The starting design was a 75-residue helical minibinder set against 3-deoxy-manno-octulosonate-8-phosphatase from an unclassified Candidatus Dadabacteria organism.

Target sequence, possibly one domain of the enzyme: MIQKLRTDLVLKLSPIKLLIINADGLLTENQTAYDFQNQSFSNGQGVKDLKKLNVESIAISSKKSEALSSILNRLGIELLYQSVFQKEYLYTKLKFEHSVSDREIAYIGGELSDLSIINQVSFPVAPADAALEVKTKSYYVTYGSGENAVREVAELILKAKNHPNGFSK

Starting binder: SEAERELREFADELYRPGSPVWKLILKAGPFARRQGMSLESQLAFLQQLLGERADDPEYAEAARLVAELRREERQ

This is the structural model for those sequences.
């Protein structure tokens, strides 16, 4: 059975060239251990496949952590910005460096501090356990948390780019 | 606009045309303006971009001069 992708998601996701992930509160050792013990991590198409479709994935964090680097390496995310204190500056810098507009960016973030970027990007995403105001301002709320939230969004982008007209007969 | 002219004059007067510092100033300034940023925000963005490259003395000097422009703009 072929799964149909929502038409509005195809329109929002087809132009995406950059996936930005706020790892704070999302990619933690506790969540990773939980996902691993419950065999809930996905073996489907992932972040690594996004790069084949010219979609770069970038993680940002206010912290500096070797555990985060290990998680990101496993996910195939090679671009990490740590000790980020000015997310708006970094957002502007990433747009400049990658030559992308707000329309071409998907942003995953669950914190109140993400709202300034969430209000700018074309596809703001809140993880399932995000703050209520963040969920309310986001275009999409994932079913999962942690690495599963990242995988969920990556799969949506892959589907949209592989089926630009959505589901056809 | 007036801010774009000022940044161009700044780059042209102080740096060799075609040099990396000159190119960065002339690329980043108009970009920040096209994002709808205020002049203060444009200069702040440029200052931080230049400051990240401050291992090179020419970039460090450029960052300091942009900081001076920011102080003048605030007055």
């Amino acid at each position: 059975m072929i799964q149909k992708l929502r038409t509005d998601l195809v329109l929002k996701l087809s132009p995406i060239k950059l996936l930005i992930i706020n790892a704070d509160g999302l990619l933690t050792e506790n969540q990773t251990a939980y996902d691993f013990q419950n065999q809930s991590f996905s073996n489907g198409q992932g972040v690594k496949d996004l790069k084949k479709l010219n979609v770069e994935s970038i993680a940002i964090s206010s912290k500096k952590s070797e555990a985060l680097s290990s998680i990101l390496n496993r996910l195939g995310i090679e671009l990490l910005y740590q000790s980020v204190f000015q997310k708006e500056y970094l957002y502007t810098k990433l747009k400049f460096e990658h030559s992308v507009s707000d329309r071409e960016i998907a942003y995953i973030g669950g914190e109140l501090s993400d709202l300034s970027i969430i209000n700018q990007v074309s596809f703001p995403v809140a993880p399932a356990d995000a703050a209520l105001e963040v969920k309310t301002k986001s275009y999409y709320v994932t079913y999962g948390s942690g690495e599963n939230a990242v995988r969920e969004v990556a799969e949506l982008i892959l589907k949209a780019k592989n089926h630009p007209n959505g589901f056809s007969k | 606009s007036e801010a774009e002219r000022e940044l161009r004059e700044f780059a042209d007067e102080l740096y060799r045309p075609g040099s990396p510092v000159w190119k960065l100033i002339l690329k980043a300034g108009p970009f920040a303006r096209r994002q709808g940023m205020s002049l203060e925000s444009q200069l702040a963005f440029l200052q931080q971009l230049l400051g990240e490259r401050a291992d090179d003395p020419e970039y460090a000097e450029a960052a300091r001069l942009v900081a001076e422009l920011r102080r003048e703009e605030r007055q």

The binder laid its second and third helices against a helical stretch of the target. From helix 2, Leu24, Lys27, Ala28 and Phe31 gathered around the target's Phe96, while Phe31 also touched Lys95 and Gln35 hydrogen-bonded to that lysine. Met37, in the following loop, rested on the target's Thr92. From helix 3, Phe45 lay across the target's Tyr89, Thr92, Lys93 and Phe96, and Leu49 met Lys93 and Phe96. The binder's Gln48 hydrogen-bonded to Gln86 and leaned on Tyr89, and its Glu52 made a hydrogen bond to Tyr89 and a salt bridge to Lys93.

Every structure and effect described here came from computational prediction, and none was measured. Each step modified the running best, initially the starting design, and was compared with it.

The first step, Arg64Ala, made predicted affinity far lower. The binder's Arg64 sat in helix 4 with no steady contact to the target, yet the alanine variant could not be placed with confidence. The contacts did not explain this, though the arginine may have helped support the binder's own fold.

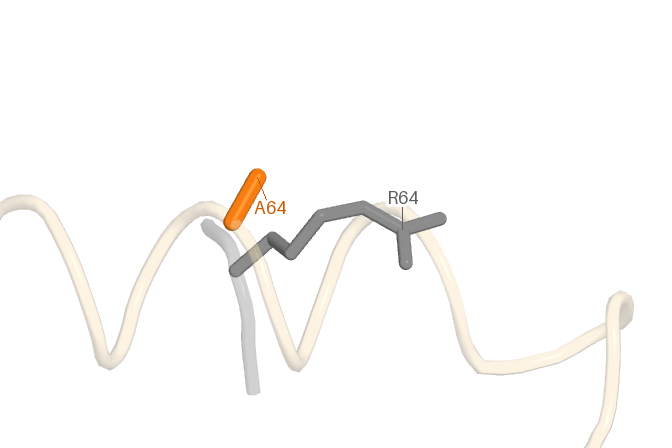
Arg64Ala, with no target residue near enough to draw; in the close-ups the old side chain is gray, the new one orange and target residues blue. Dashes in these pictures mark polar contacts in a single prediction; a bond that most other predictions lack is treated as absent in the text.

Step 2, Arg16Pro/Leu26Met, was favored by the calculation and became the running best. Neither position, 16 in a loop or 26 in helix 2, engaged the target consistently before or after. Proline restricts a loop's backbone and methionine packs more flexibly than leucine, so the benefit may have arisen within the binder, but it could not be assigned to either replacement.

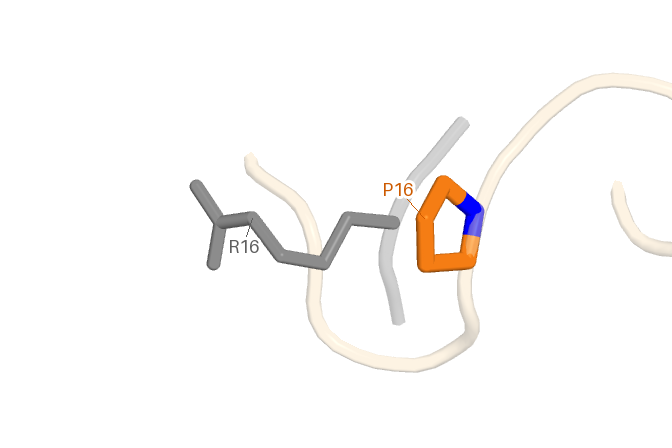
Arg16Pro, with no target residue close enough to appear.

With Phe45Tyr/Glu52Arg in step 3, predicted affinity fell sharply, and no reliable binding arrangement emerged. Tyrosine added a hydroxyl to the ring that had lain among the target's Tyr89, Thr92, Lys93 and Phe96. Arginine put a positive charge where glutamate had paired with the positive Lys93. Either could have done the damage.

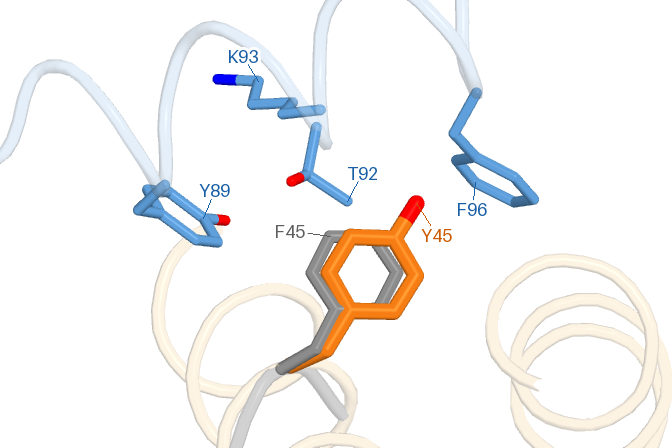
Phe45Tyr with the target's Tyr89, Thr92, Lys93 and Phe96.

Step 4 tried Phe45Leu alone, which the calculation strongly disfavored. The binder's position on the target again became uncertain. Leucine is hydrophobic but smaller than phenylalanine and has no flat face, so it probably could not span the surface from the target's Tyr89 to Phe96.

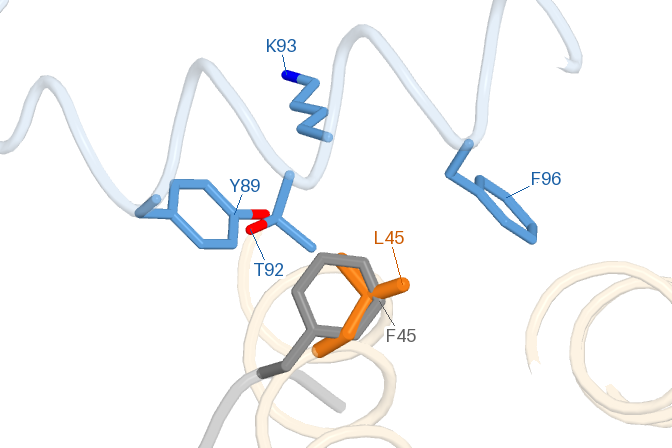
Phe45Leu beside target residues Tyr89, Thr92, Lys93 and Phe96.

Step 5 brought Gln35Glu/Glu52Asp, and predicted affinity was higher. At binder position 35, the hydrogen bond to the target's Lys95 became a salt bridge, although the new negative charge also lay near the target's Asp102. The shorter Asp52 kept the hydrogen bond and packing with Tyr89 and the salt bridge with Lys93, giving up only its packing against that lysine. The backbones of the binder's Gln48 and Leu49 also gained hydrogen bonds to Tyr89.

Both target lysines now had an acidic partner, and helix 3 may have settled more snugly against the tyrosine. The two replacements were carried forward together as the new running best.

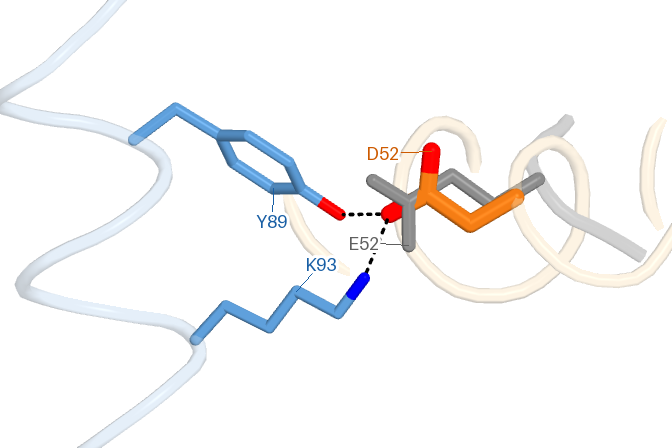
Glu52Asp with the target's Tyr89 and Lys93.

The calculation strongly disfavored step 6, Ala28Gly/Glu35Pro, and gave no dependable pose for it. Glycine removed the methyl group that had touched the target's Phe96, and proline removed the charge paired with Lys95. Both residues also tend to destabilize helices, so helix 2 may have suffered in shape as well as in contacts.

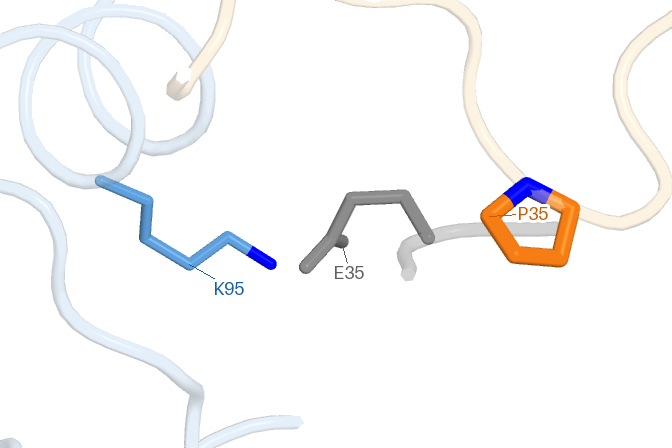
Glu35Pro next to the target's Lys95.

In step 7, Phe45Leu/Asp52Glu gave lower predicted affinity. Leu45 reached only the target's Thr92, losing phenylalanine's contacts with Tyr89, Lys93 and Phe96. Glu52 still bonded to Tyr89 and Lys93, but the backbone hydrogen bonds from binder residues 48 and 49 to Tyr89 disappeared, as did the bond from Gln48 to Gln86. A new hydrogen bond from the binder's Lys27 to the target's Ser99 did not make up the difference.

This variant differed from that of step 4 only in carrying Glu35, and it kept a recognizable pose. That suggested the salt bridge to Lys95 helped hold the binder in place.

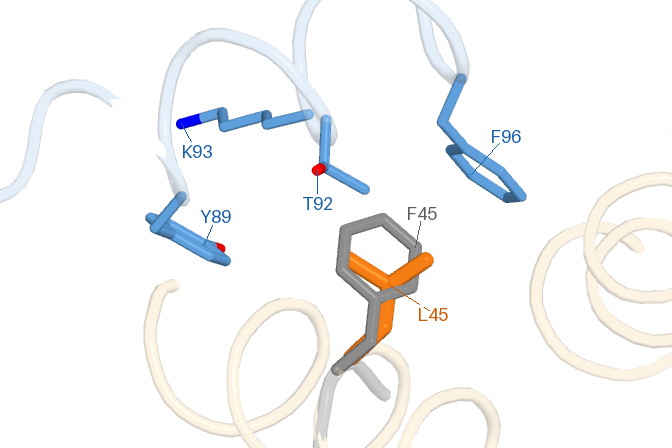
Phe45Leu shown with Tyr89, Thr92, Lys93 and Phe96 of the target.

Predicted affinity was much lower for step 8, Lys27Arg/Leu69Val, whose placement on the target was unresolved. The binder's Lys27 had rested against the target's Phe96, and arginine kept the charge while adding a broader tip. Leu69, in helix 4, had no lasting target contact, but valine is smaller and less suited to a helix, so it might have weakened the fold. The two effects could not be separated.

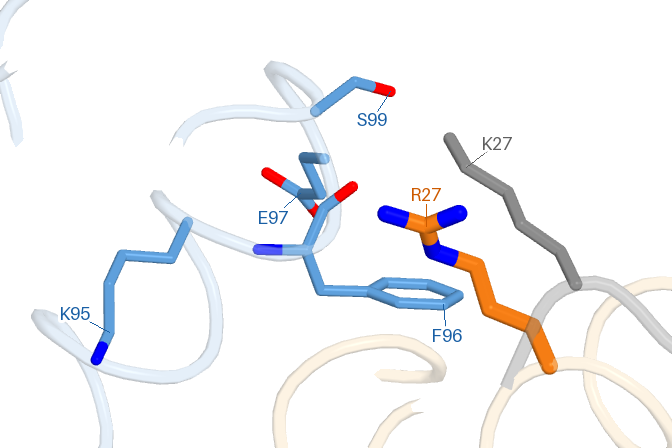
Lys27Arg near the target's Lys95, Phe96, Glu97 and Ser99.

Step 9, Leu24Glu/Asp52Val, was heavily disfavored by the calculation, with no trustworthy complex to inspect. It placed a charge where the binder's leucine had covered the target's Phe96, and a nonpolar group where aspartate had bonded to Tyr89 and Lys93. Each replacement plausibly mismatched the surface it faced.

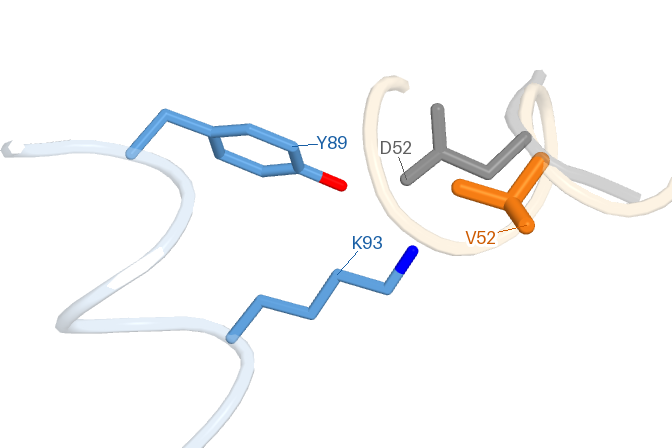
Asp52Val with target residues Tyr89 and Lys93.

Phe45Tyr by itself, in step 10, left predicted affinity far lower and the pose uncertain. The only addition was a hydroxyl, which may have crowded the target or been buried without a hydrogen-bond partner. Taken with the leucine result, this suggested that the patch formed by the target's Tyr89, Thr92, Lys93 and Phe96 suited a ring of phenylalanine's size with a nonpolar tip.

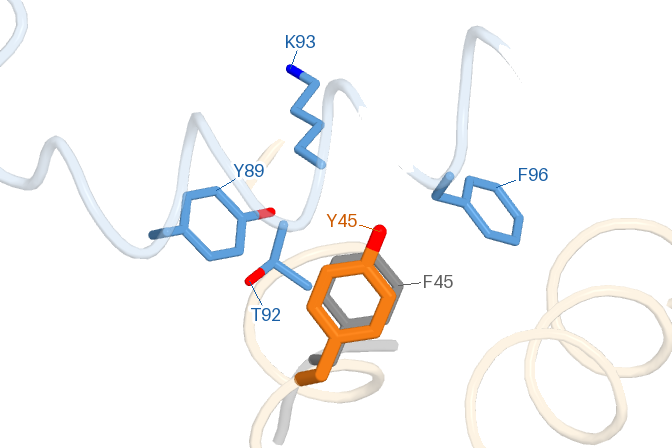
Phe45Tyr among the target's Tyr89, Thr92, Lys93 and Phe96.

Step 11 combined Leu24Lys/Arg53His and was strongly disfavored by the calculation. The binder once more lacked a well-defined position. Arg53, in helix 3, had only grazed the target's Glu97, whereas Leu24 had lain directly against Phe96. A charge beside that ring was a likely liability, although a contribution from the histidine could not be excluded.

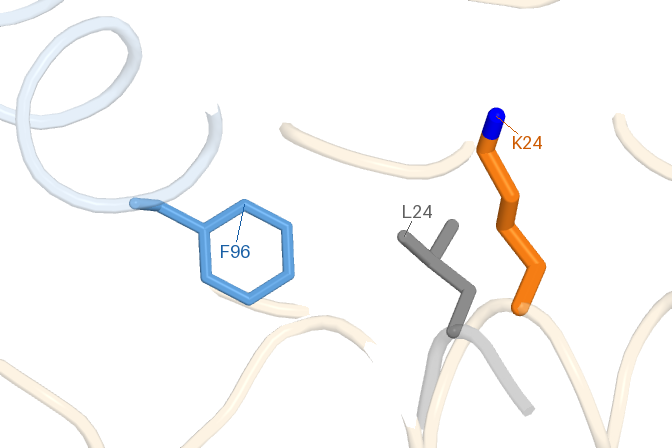
Leu24Lys beside the target's Phe96.

For step 12, Lys27Arg/Phe31Trp, predicted affinity was lower. Arg27 still lay against the target's Phe96, and Trp31 touched Thr92, Lys95 and Phe96, just as Phe31 did in the running best. The binder's Glu35 even lost its close approach to the like-charged Asp102. These contacts offered no clear reason for the decline, though the bulkier side chains may have fitted less well. Since Arg27 was compatible with a defined pose here, Leu69Val became more suspect in step 8.

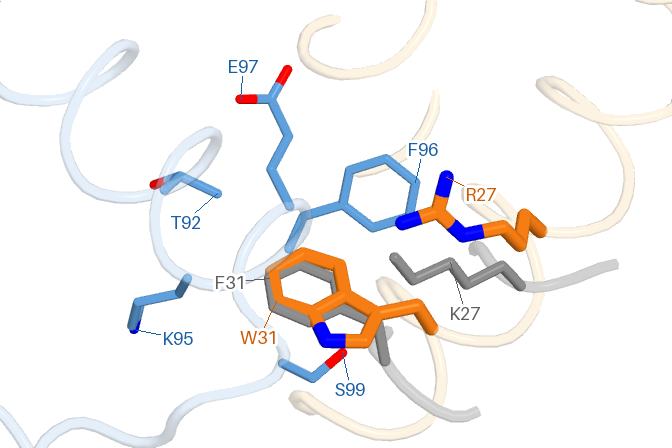
Phe31Trp and Lys27Arg with the target's Thr92, Lys95, Phe96, Glu97 and Ser99.

Step 13 introduced Arg53Tyr, and predicted affinity rose. Where arginine had scarcely reached the target's Glu97, tyrosine hydrogen-bonded to it, and the binder's Lys27 gained a hydrogen bond to Ser99. The rigid ring may have presented its hydroxyl more steadily than the flexible arginine presented its charge. Tyr53 joined the running best.

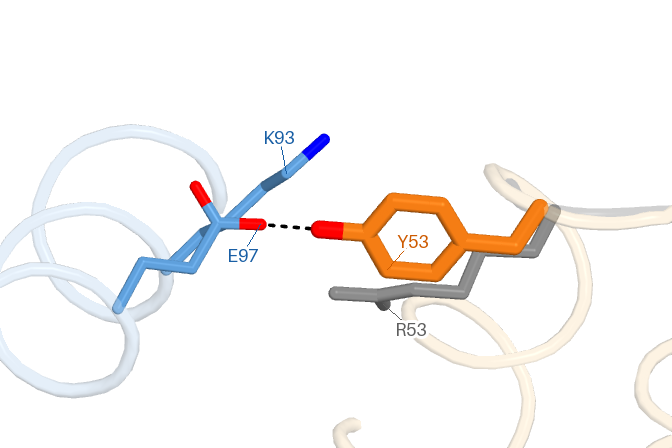
Arg53Tyr with the target's Lys93 and Glu97.

Lys27Glu/Arg34Asn, in step 14, lowered predicted affinity a great deal. By then the binder's Lys27 was donating hydrogen bonds to the target's Ser99 and to the backbone of Phe96. Glutamate kept the packing on Phe96 but lost both bonds, and it brought a negative charge into the neighborhood of Glu97. Asn34, also in helix 2, lost arginine's faint contacts with the target's Lys95 and Val100. The binder's Ala28 picked up contact with Phe96, while Glu35 stopped packing against Lys95. The missing hydrogen bonds were a plausible cause, but Lys27Glu was not tested alone.

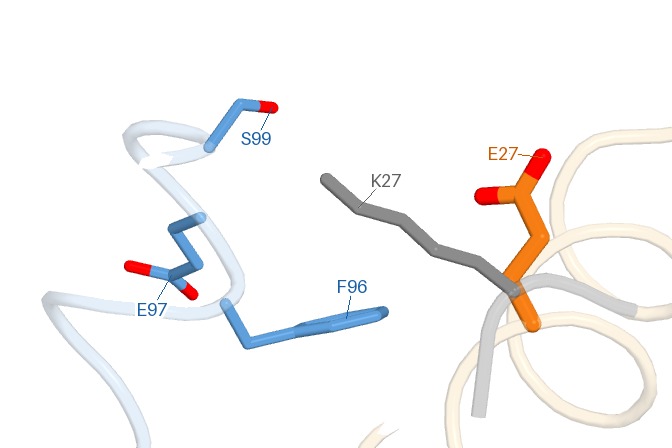
Lys27Glu near the target's Phe96, Glu97 and Ser99.

In step 15, the single replacement Leu24Ser was strongly disfavored by the calculation, and no convincing pose remained. Serine is small and polar, and presumably left part of the target's Phe96 uncovered. Every variant with a polar or charged residue at binder position 24 had fared poorly, and this one showed that changing the leucine was sufficient.

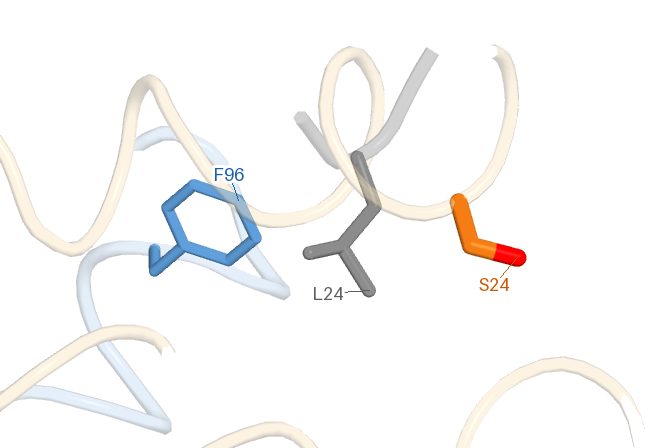
Leu24Ser with the target's Phe96.

Step 16, Phe31His/Arg34Gln, gave far lower predicted affinity. His31 retained contact with the target's Phe96 but no longer reached Thr92 or Lys95. Gln34 exchanged arginine's marginal contacts for a hydrogen bond to the backbone of the target's Val100 and packing against Ser101. Those gains at the rim apparently could not offset a smaller, more polar ring near the center, although the replacements were only assessed together.

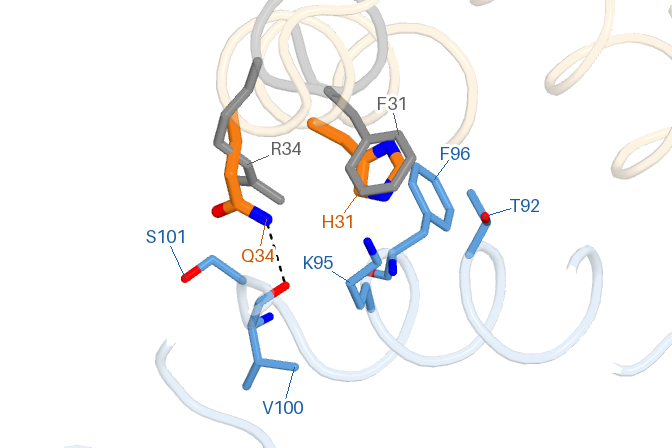
Phe31His and Arg34Gln with the target's Thr92, Lys95, Phe96, Val100 and Ser101.

The best design overall was the one from step 13, carrying Arg16Pro/Leu26Met/Gln35Glu/Glu52Asp/Arg53Tyr. Its predicted affinity was far higher than that of the starting design, and its interface was modelled with confidence.

Final binder: SEAERELREFADELYPPGSPVWKLIMKAGPFARREGMSLESQLAFLQQLLGDYADDPEYAEAARLVAELRREERQ

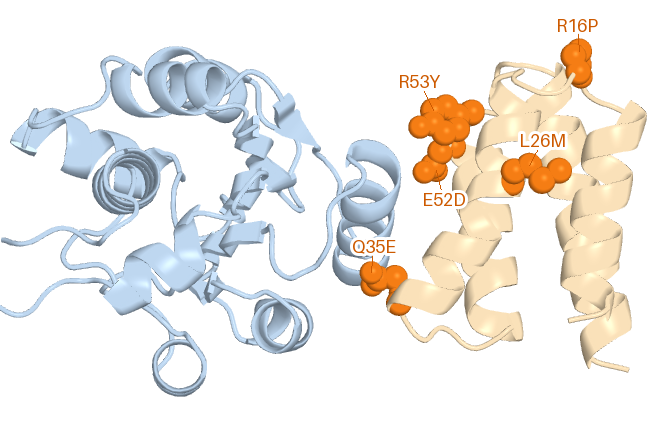
The whole final complex, with the target in pale blue, the binder in pale orange and the side chains that differ from the start as orange spheres.

For this target, the predictions favored a nonpolar center built around its Phe96. The binder supplied it with leucine at 24, phenylalanine at 31 and 45, and Leu49, which was never varied. The evidence was most direct at 24, where serine was disfavored, and at 45, where both leucine and tyrosine were.

Around that center, the predictions favored polar partners matched to the target: an acid at binder position 35 for Lys95, a short acid at 52 for Lys93 and Tyr89, tyrosine at 53 for Glu97, and lysine at 27 for Ser99 and the Phe96 backbone. The unvaried Gln48 added a hydrogen bond to Gln86. Apart from Tyr53, these preferences rested on paired replacements and were less certain.

The predictions argued against polar or resized side chains in the center, loss of the acids facing the two target lysines, and glycine together with proline in helix 2. They also favored keeping the binder's Arg64, and possibly Leu69, even though neither made steady contact with the target.